# A minibinder on the helical face of a plasmid stabilization protein

A phenylalanine projects from a helix of this Devosiaceae plasmid stabilization protein, in the middle of the surface that a 63-residue minibinder was modelled to cover.

Target sequence, possibly one domain of the protein: MRSVRWSNRADKSLASIFLYLARRNPEAAHAVTHRIVEAGDALGQHSTGRPGRLPHTYVKSLTDISYILSYRIEGRGAAETIVILDVLHSRRGRLPG

Starting binder: QDELERIFEELLENPDDTTVDDIEEELKKVIPPGNKKLLSYSVWFLSYLIRRRRRRRRRRRRR

This is the structural model for those sequences.
């Protein structure tokens, strides 16, 4: 099982998602961010994402909630670490503001 | 500017200086007392992120 690290940018994106949802529904803010965190941590067991646009990057689509995890794998073999680079909305929540 | 957003930003930028009790106290200043779910979920969220960032900071220096 690989360790998972979340970048500063990814943490800030999670906070923005939480705050955006919490204005409307605190239960949804919790459920969605909990789902995102679980999905990102699960990449340490199996990196199930597809290759991303940039070299050495991958994306994992969470289509049930319309979010995308951008990540990379650092290191080699037993020292591999999943680094979550960002959390992005699949186009819906960002535009309305 | 949203008071809650400002608190989130401040605490995430200085995670080493923040305790769980500090998070709850700061959030109570801006979250209405009748909105207990917003308070409890915000405490959970910030506590999780701050603990995770503290752990990363201790382990990320090269050896």
């Amino acid at each position: 099982m690989r360790s998972v690290r979340w970048s500063n940018r990814a943490d800030k994106s999670l906070a923005s998602i939480f705050l955006y949802l919490a204005r409307r529904n605190p239960e949804a803010a919790h459920a969605v961010t909990h789902r995102i965190v679980e999905a990102g941590d699960a990449l340490g067991q199996h990196s199930t994402g597809r290759p991303g646009r940039l070299p050495h990057t991958y994306v994992k689509s969470l289509t049930d909630i319309s979010y995308i995890l951008s990540y990379r794998i650092e290191g080699r073999g037993a020292a591999e670490t999943i680094v979550i680079l960002d959390v992005l909305h699949s186009r819906r929540g960002r535009l309305p503001g | 500017q949203d008071e809650l957003e400002r608190i989130f930003e401040e605490l995430l930028e200085n995670p080493d200086d923040t305790t769980v009790d500090d998070i709850e106290e700061e959030l109570k200043k801006v979250i209405p007392p009748g909105n207990k779910k917003l308070l409890s979920y915000s405490v959970w969220f910030l506590s999780y992120l701050i603990r995770r960032r503290r752990r990363r900071r201790r382990r990320r220096r090269r050896r």

That phenylalanine, the target's Phe18, lay against binder Phe8, Tyr41, Ser42 and Phe45. The binder's third helix ran across the site toward the target's Arg5, Trp6 and Asp11, while its first helix covered target Leu19.

All structures and binding outcomes here were computed, and none was measured. Each variant was built on and compared with the best design so far, called the working design. Substitutions always refer to the binder.

## The charged edges

The substitution p.Arg56Met replaced an arginine that rested against the target's Arg5, putting two positive charges together. The predicted binding outlook was positive, and this became the working design. Methionine kept the contact, probably benefiting from a long, flexible side chain without the repulsion.

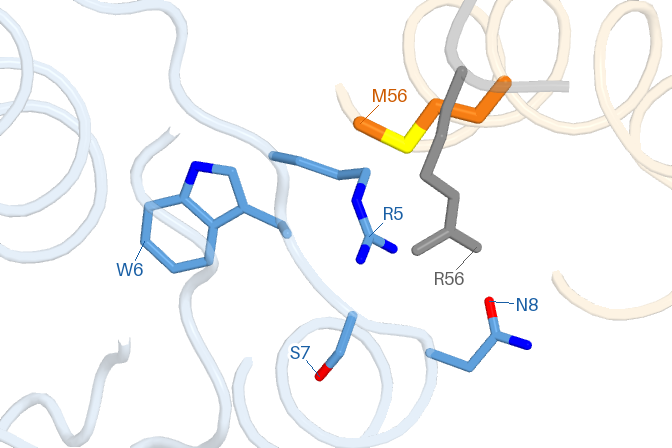
Close-up of p.Arg56Met near target Arg5, Trp6, Ser7 and Asn8, with the old side chain gray, the new one orange and target residues blue. Here and below, any dashes link polar atoms that lie close in one sampled model; the text goes by what most predictions agree on, which may be fewer bonds.

In p.Glu5Asp/p.Leu12Gln, the original glutamate lay on target Leu19 and formed a salt bridge with Arg23, while the leucine grazed target Ala15. The pair likely made a looser binder and was dropped. Both new residues kept the same partners, so the contacts did not explain the loss.

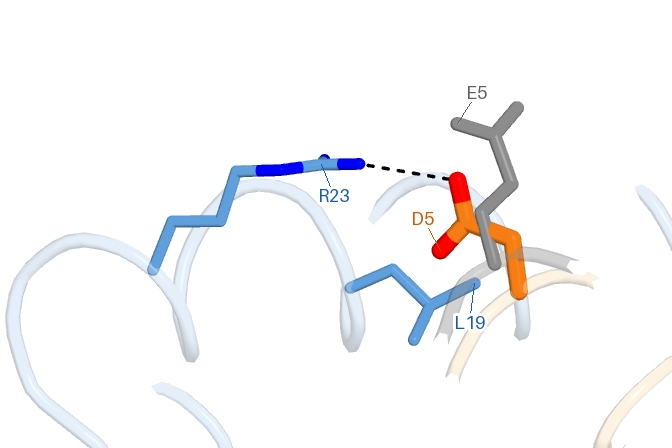
Close-up of p.Glu5Asp with target Leu19 and Arg23.

The substitution p.Tyr48Phe removed a hydroxyl from a ring that touched target Val37 and hydrogen-bonded to target Asp41. The working design was predicted to remain the better binder. Phenylalanine still reached Val37 but could not bond to Asp41, suggesting that the hydroxyl mattered, although contacts also shifted elsewhere.

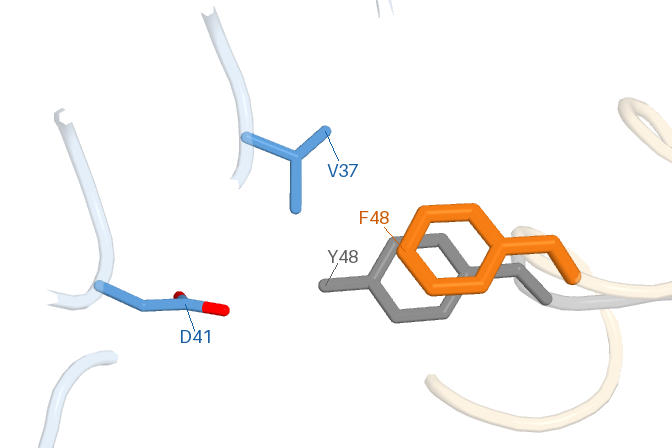
Close-up of p.Tyr48Phe with target Val37 and Asp41.

The variant p.Leu12Ile/p.Leu38Asp/p.Arg60Lys changed a leucine skimming target Ala15, another resting on target Pro26, and an arginine near target Arg5. It was predicted to associate far less readily and was discarded. No reliable binding arrangement emerged. Placing aspartate against proline and near the target's acidic Glu27 was a plausible cause, but it was not tested alone.

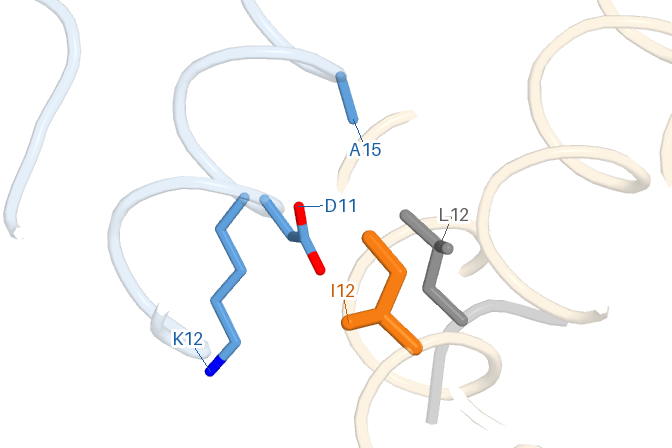
Close-up of p.Leu12Ile with target Asp11, Lys12 and Ala15.

In p.Glu3Pro/p.Arg60Ala, the glutamate had no lasting target contact, and the arginine sat near the like-charged target Arg5. The computed outlook was favorable, and both substitutions were carried forward. Neither new residue touched the target steadily, though binder Asp2 gained a salt bridge to target Arg23. Reduced repulsion may have helped, as may proline's fit at the start of a helix.

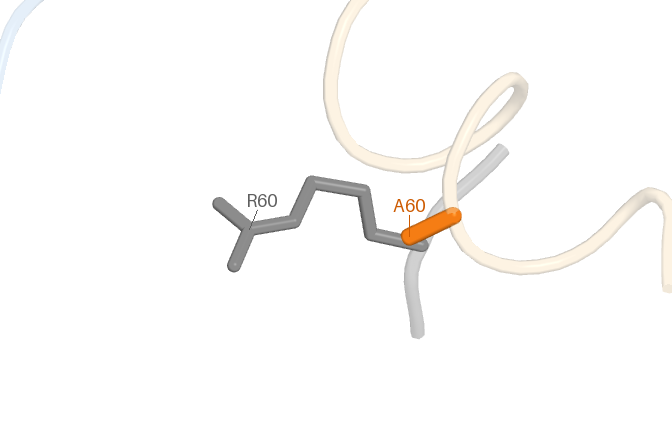
Close-up of p.Arg60Ala, with the old binder laid onto the new pose and no target residue near enough to draw.

The variant p.Asp22Glu/p.Tyr48Phe/p.Met56Arg altered an aspartate with no stable target partner, the tyrosine now touching only target Val37, and the methionine on target Arg5. It likely made a much looser binder and was set aside. Glu22 stayed clear of the target, Phe48 kept Val37, and Arg56 again brought positive charge beside Arg5. The latter two residues had each been disfavored in single comparisons, so both may have contributed.

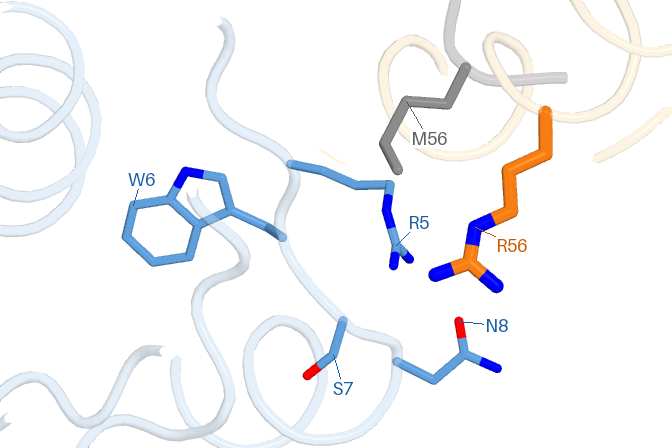
Close-up of p.Met56Arg with target Arg5, Trp6, Ser7 and Asn8.

## The central patch and neighboring strand

In p.Asn35Val/p.Leu38Ala/p.Phe45Leu, the asparagine brushed target Pro26, the leucine covered target Ala22 and Pro26, and the phenylalanine met target Leu14, Ala15, Phe18 and Thr33. The working design was expected to bind far better and was retained. The variant had no dependable modelled pose. Shrinking two hydrophobic side chains together may have removed too much packing.

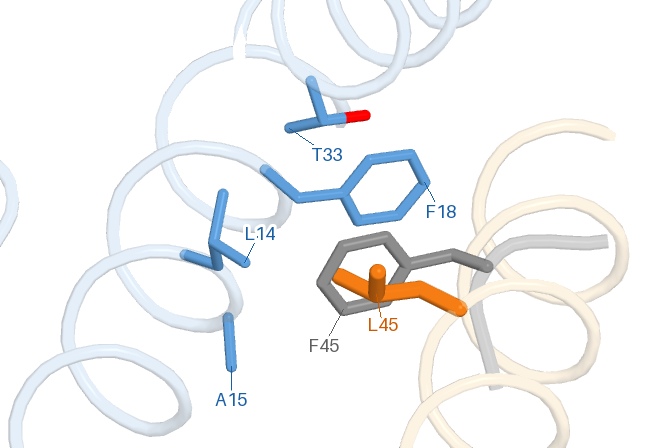
Close-up of p.Phe45Leu with target Leu14, Ala15, Phe18 and Thr33.

The variant p.Lys37Arg/p.Phe45Ile/p.Arg52Asn changed a lysine paired with target Glu27, that same central phenylalanine, and an arginine that lay on target Trp6 and formed a salt bridge with Asp11. It was predicted to associate far more readily and became the working design.

Arg37 preserved the salt bridge, and Ile45 retained target Leu14 and Phe18. Asn52 stayed against Trp6 and hydrogen-bonded to both its backbone and Asp11. Binder Tyr48 also gained packing and a hydrogen bond with target Trp6, while binder Trp44 reached target Val37. Smaller side chains may have let the helix settle closer, but no single substitution could be credited.

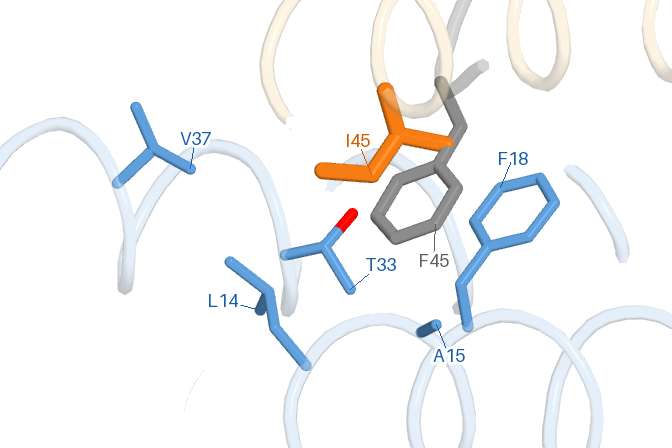
Close-up of p.Phe45Ile with target Leu14, Ala15, Phe18, Thr33 and Val37.

The substitution p.Asn52Met replaced the amide linking the target's Trp6 backbone and Asp11. The predicted outlook was strongly negative, so asparagine stayed. Methionine only grazed target Val4, Arg5 and Trp6, and binder Tyr48 lost packing against Trp6 and Asp41. This spot appeared to need a compact polar group, since an amide can donate and accept hydrogen bonds that methionine cannot replace.

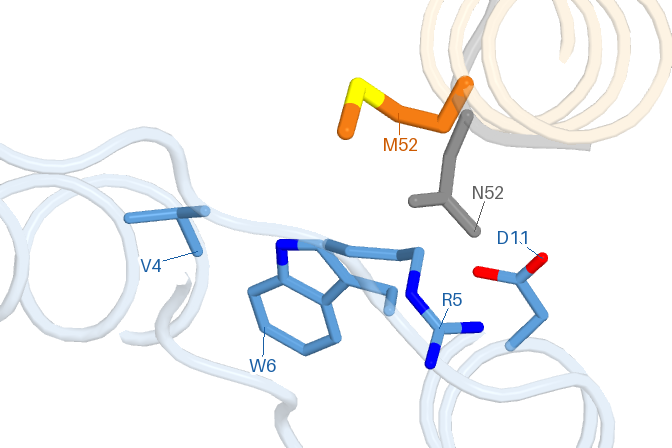
Close-up of p.Asn52Met with target Val4, Arg5, Trp6 and Asp11.

The substitution p.Ser42Ala took the hydroxyl from a serine resting on target Phe18. It likely made the binder neither tighter nor looser and was not adopted. Alanine kept the ring contact, suggesting that a small side chain sufficed here.

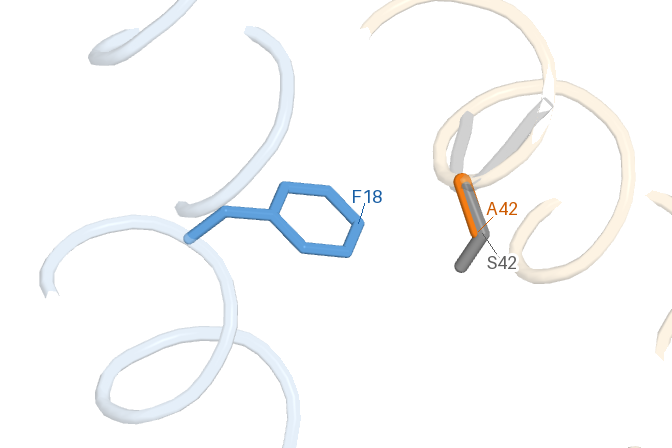
Close-up of p.Ser42Ala with target Phe18.

## Around the target's Asp11

The substitution p.Arg53Ala shortened an arginine that lay against target Asp11 and formed a salt bridge with it. The variant was expected to roughly match the working design, which stayed in place. Alanine scarcely reached Asp11, while binder Asn52 packed against that residue and lost its bond to the target's Trp6 backbone. The salt bridge seemed dispensable, and the backbone bond alone evidently did not account for the preference for Asn52.

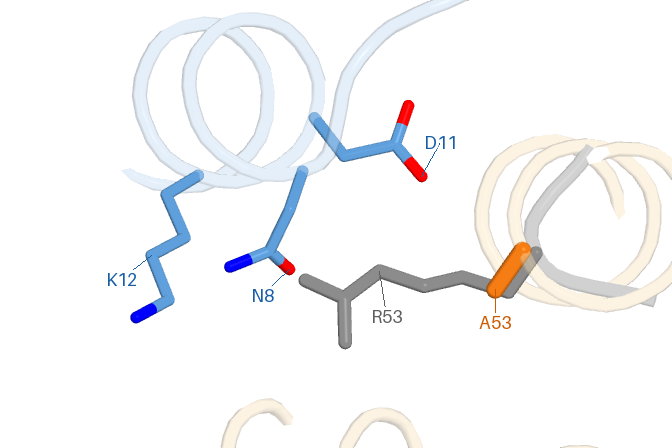
Close-up of p.Arg53Ala with target Asn8, Asp11 and Lys12.

The variant p.Arg53Ala/p.Arg58Ala removed the same Asp11 partner along with an arginine lacking any steady target contact. It was predicted to associate about as readily and was not kept. Ala53 again only skimmed target Asp11, and Ala58 found no partner, consistent with Arg58 contributing little.

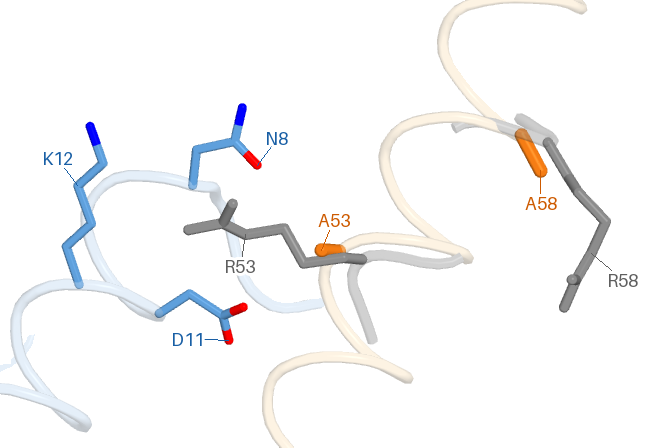
Close-up of p.Arg53Ala/p.Arg58Ala with target Asn8, Asp11 and Lys12.

In p.Asn52Arg/p.Met56Arg, the starting arginines replaced the asparagine bonded to target Trp6 and Asp11 and the methionine on target Arg5. The computed outlook was negative, and the working design stood. Both arginines formed salt bridges with Asp11, and Arg56 hydrogen-bonded to target Asn8 and the Trp6 backbone. However, binder Trp44 lost target Val37, Ile45 lost target Leu14, and Tyr48 lost its bond to Trp6. The long side chains may have gained local bonds at the expense of the helix's overall fit.

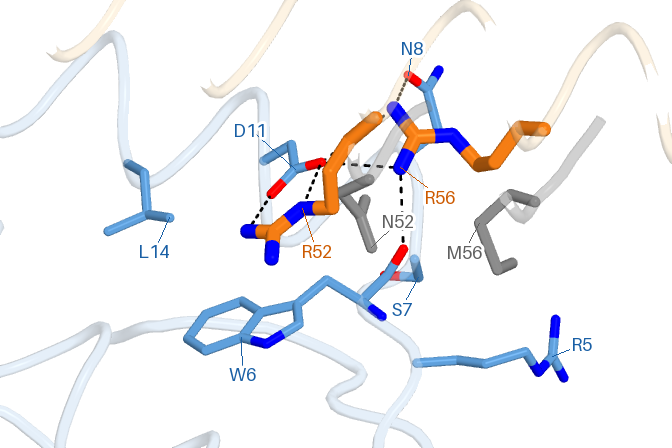
Close-up of p.Asn52Arg/p.Met56Arg with target Arg5, Trp6, Asn8 and Asp11.

The variant p.Ile45Val/p.Leu49Gln changed the isoleucine on target Leu14 and Phe18 and a leucine covering target Asp11, Leu14 and Ala15. It likely made a far looser binder and was dropped. Valine kept its partners. Glutamine bonded to the Asp11 backbone but left Ala15, and binder Asn52 lost its bond to Asp11. A smaller side chain and a polar one probably covered this hydrophobic patch less well.

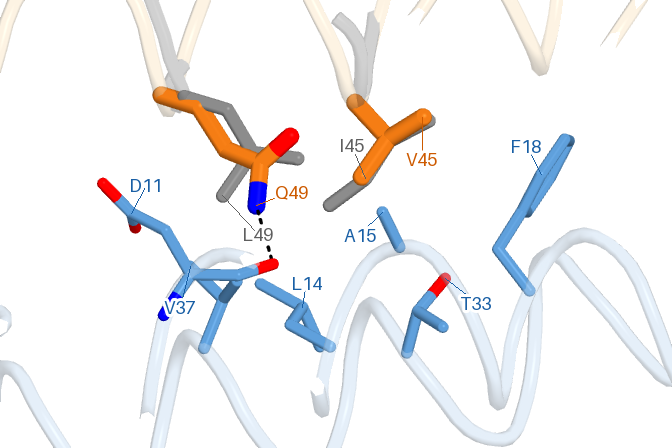
Close-up of p.Ile45Val/p.Leu49Gln with target Asp11, Leu14, Ala15 and Phe18.

In p.Leu12Phe/p.Leu49Gln, the first leucine by now had no consistent target contact, while the second covered target Asp11, Leu14 and Ala15. The working design was predicted to remain much the better binder and was kept. Phe12 reached Asp11, and Gln49 bonded to its backbone but lost both Leu14 and Ala15. Binder Asn52 also slipped off target Trp6. Glutamine was the shared suspect in these two variants, although it was never tested alone.

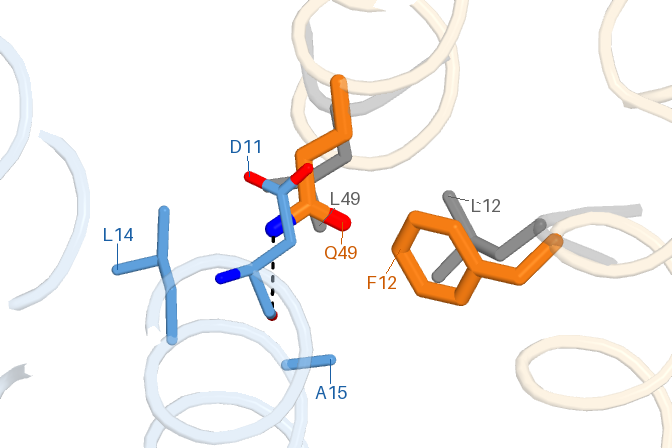
Close-up of p.Leu12Phe/p.Leu49Gln with target Asp11, Leu14 and Ala15.

## The first helix and the rim

The variant p.Leu4Phe/p.Arg53Glu replaced a leucine on target Leu19 and the arginine paired with target Asp11. It was predicted to associate less readily and was not adopted. Phe4 touched both Leu19 and Ala22, whereas Glu53 made no lasting contact. Since alanine had been tolerated at position 53, the loss more likely came from negative charge near Asp11, or from the bulkier Phe4, than from the missing salt bridge.

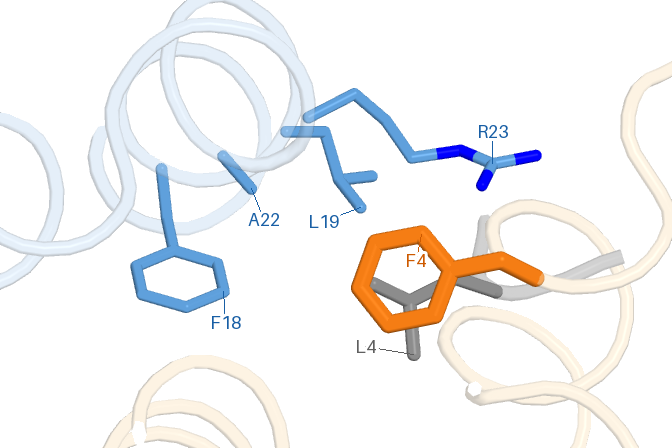
Close-up of p.Leu4Phe with target Phe18, Leu19, Ala22 and Arg23.

The substitution p.Asp2Thr removed an aspartate that formed a salt bridge with target Arg23. The predicted outlook was neutral, and the working design was unchanged. Threonine had no steady partner, suggesting that this peripheral charge pair added little.

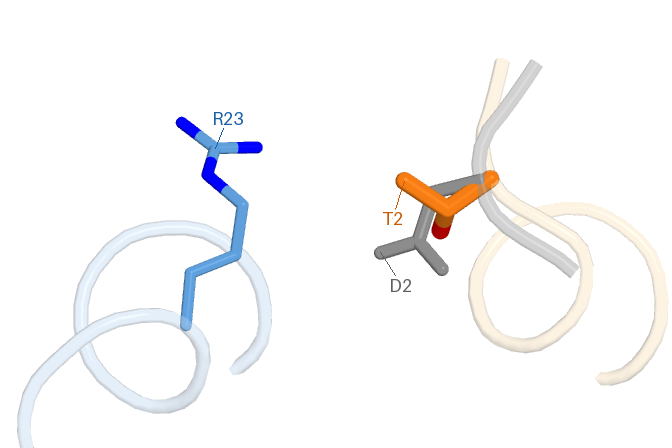
Close-up of p.Asp2Thr with target Arg23.

## The whole interface

The best design carried p.Glu3Pro/p.Lys37Arg/p.Phe45Ile/p.Arg52Asn/p.Arg56Met/p.Arg60Ala. It was predicted to bind far better than the starting design, with a confidently modelled interface.

Final binder: QDPLERIFEELLENPDDTTVDDIEEELKKVIPPGNKRLLSYSVWILSYLIRNRRRMRRRARRR

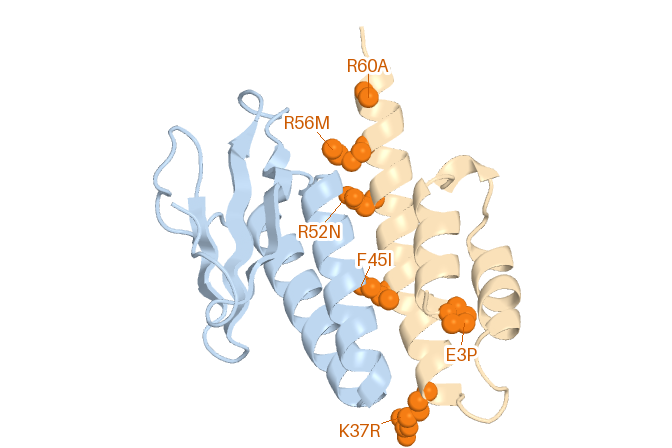
The whole final complex, with the target pale blue, the binder pale orange and side chains that differ from the start shown as orange spheres.

The predictions favored hydrophobic cover over the target's Leu14, Ala15, Phe18 and Pro26, supplied by binder Ile45, Leu49 and Leu38, with a small residue at position 42. The evidence for those three larger residues came only from combined substitutions. Binder Phe8, Tyr41 and Trp44 completed the modelled core but were never varied.

Beside that core, the predictions favored precisely placed polar groups: binder Tyr48 toward target Trp6 and Asp41, and a compact Asn52 between target Trp6 and Asp11. Near target Arg5, they preferred an uncharged Met56 and possibly Ala60. Binder Arg37 and Glu5 paired with target Glu27 and Arg23, while the salt bridges from binder positions 2 and 53 each appeared optional.

The predictions argued against positive charge beside target Arg5, methionine at binder position 52 and loss of the Tyr48 hydroxyl. More tentatively, they disfavored polar residues at binder positions 38 and 49, an acid at 53, and extra salt bridges gained at the cost of central packing.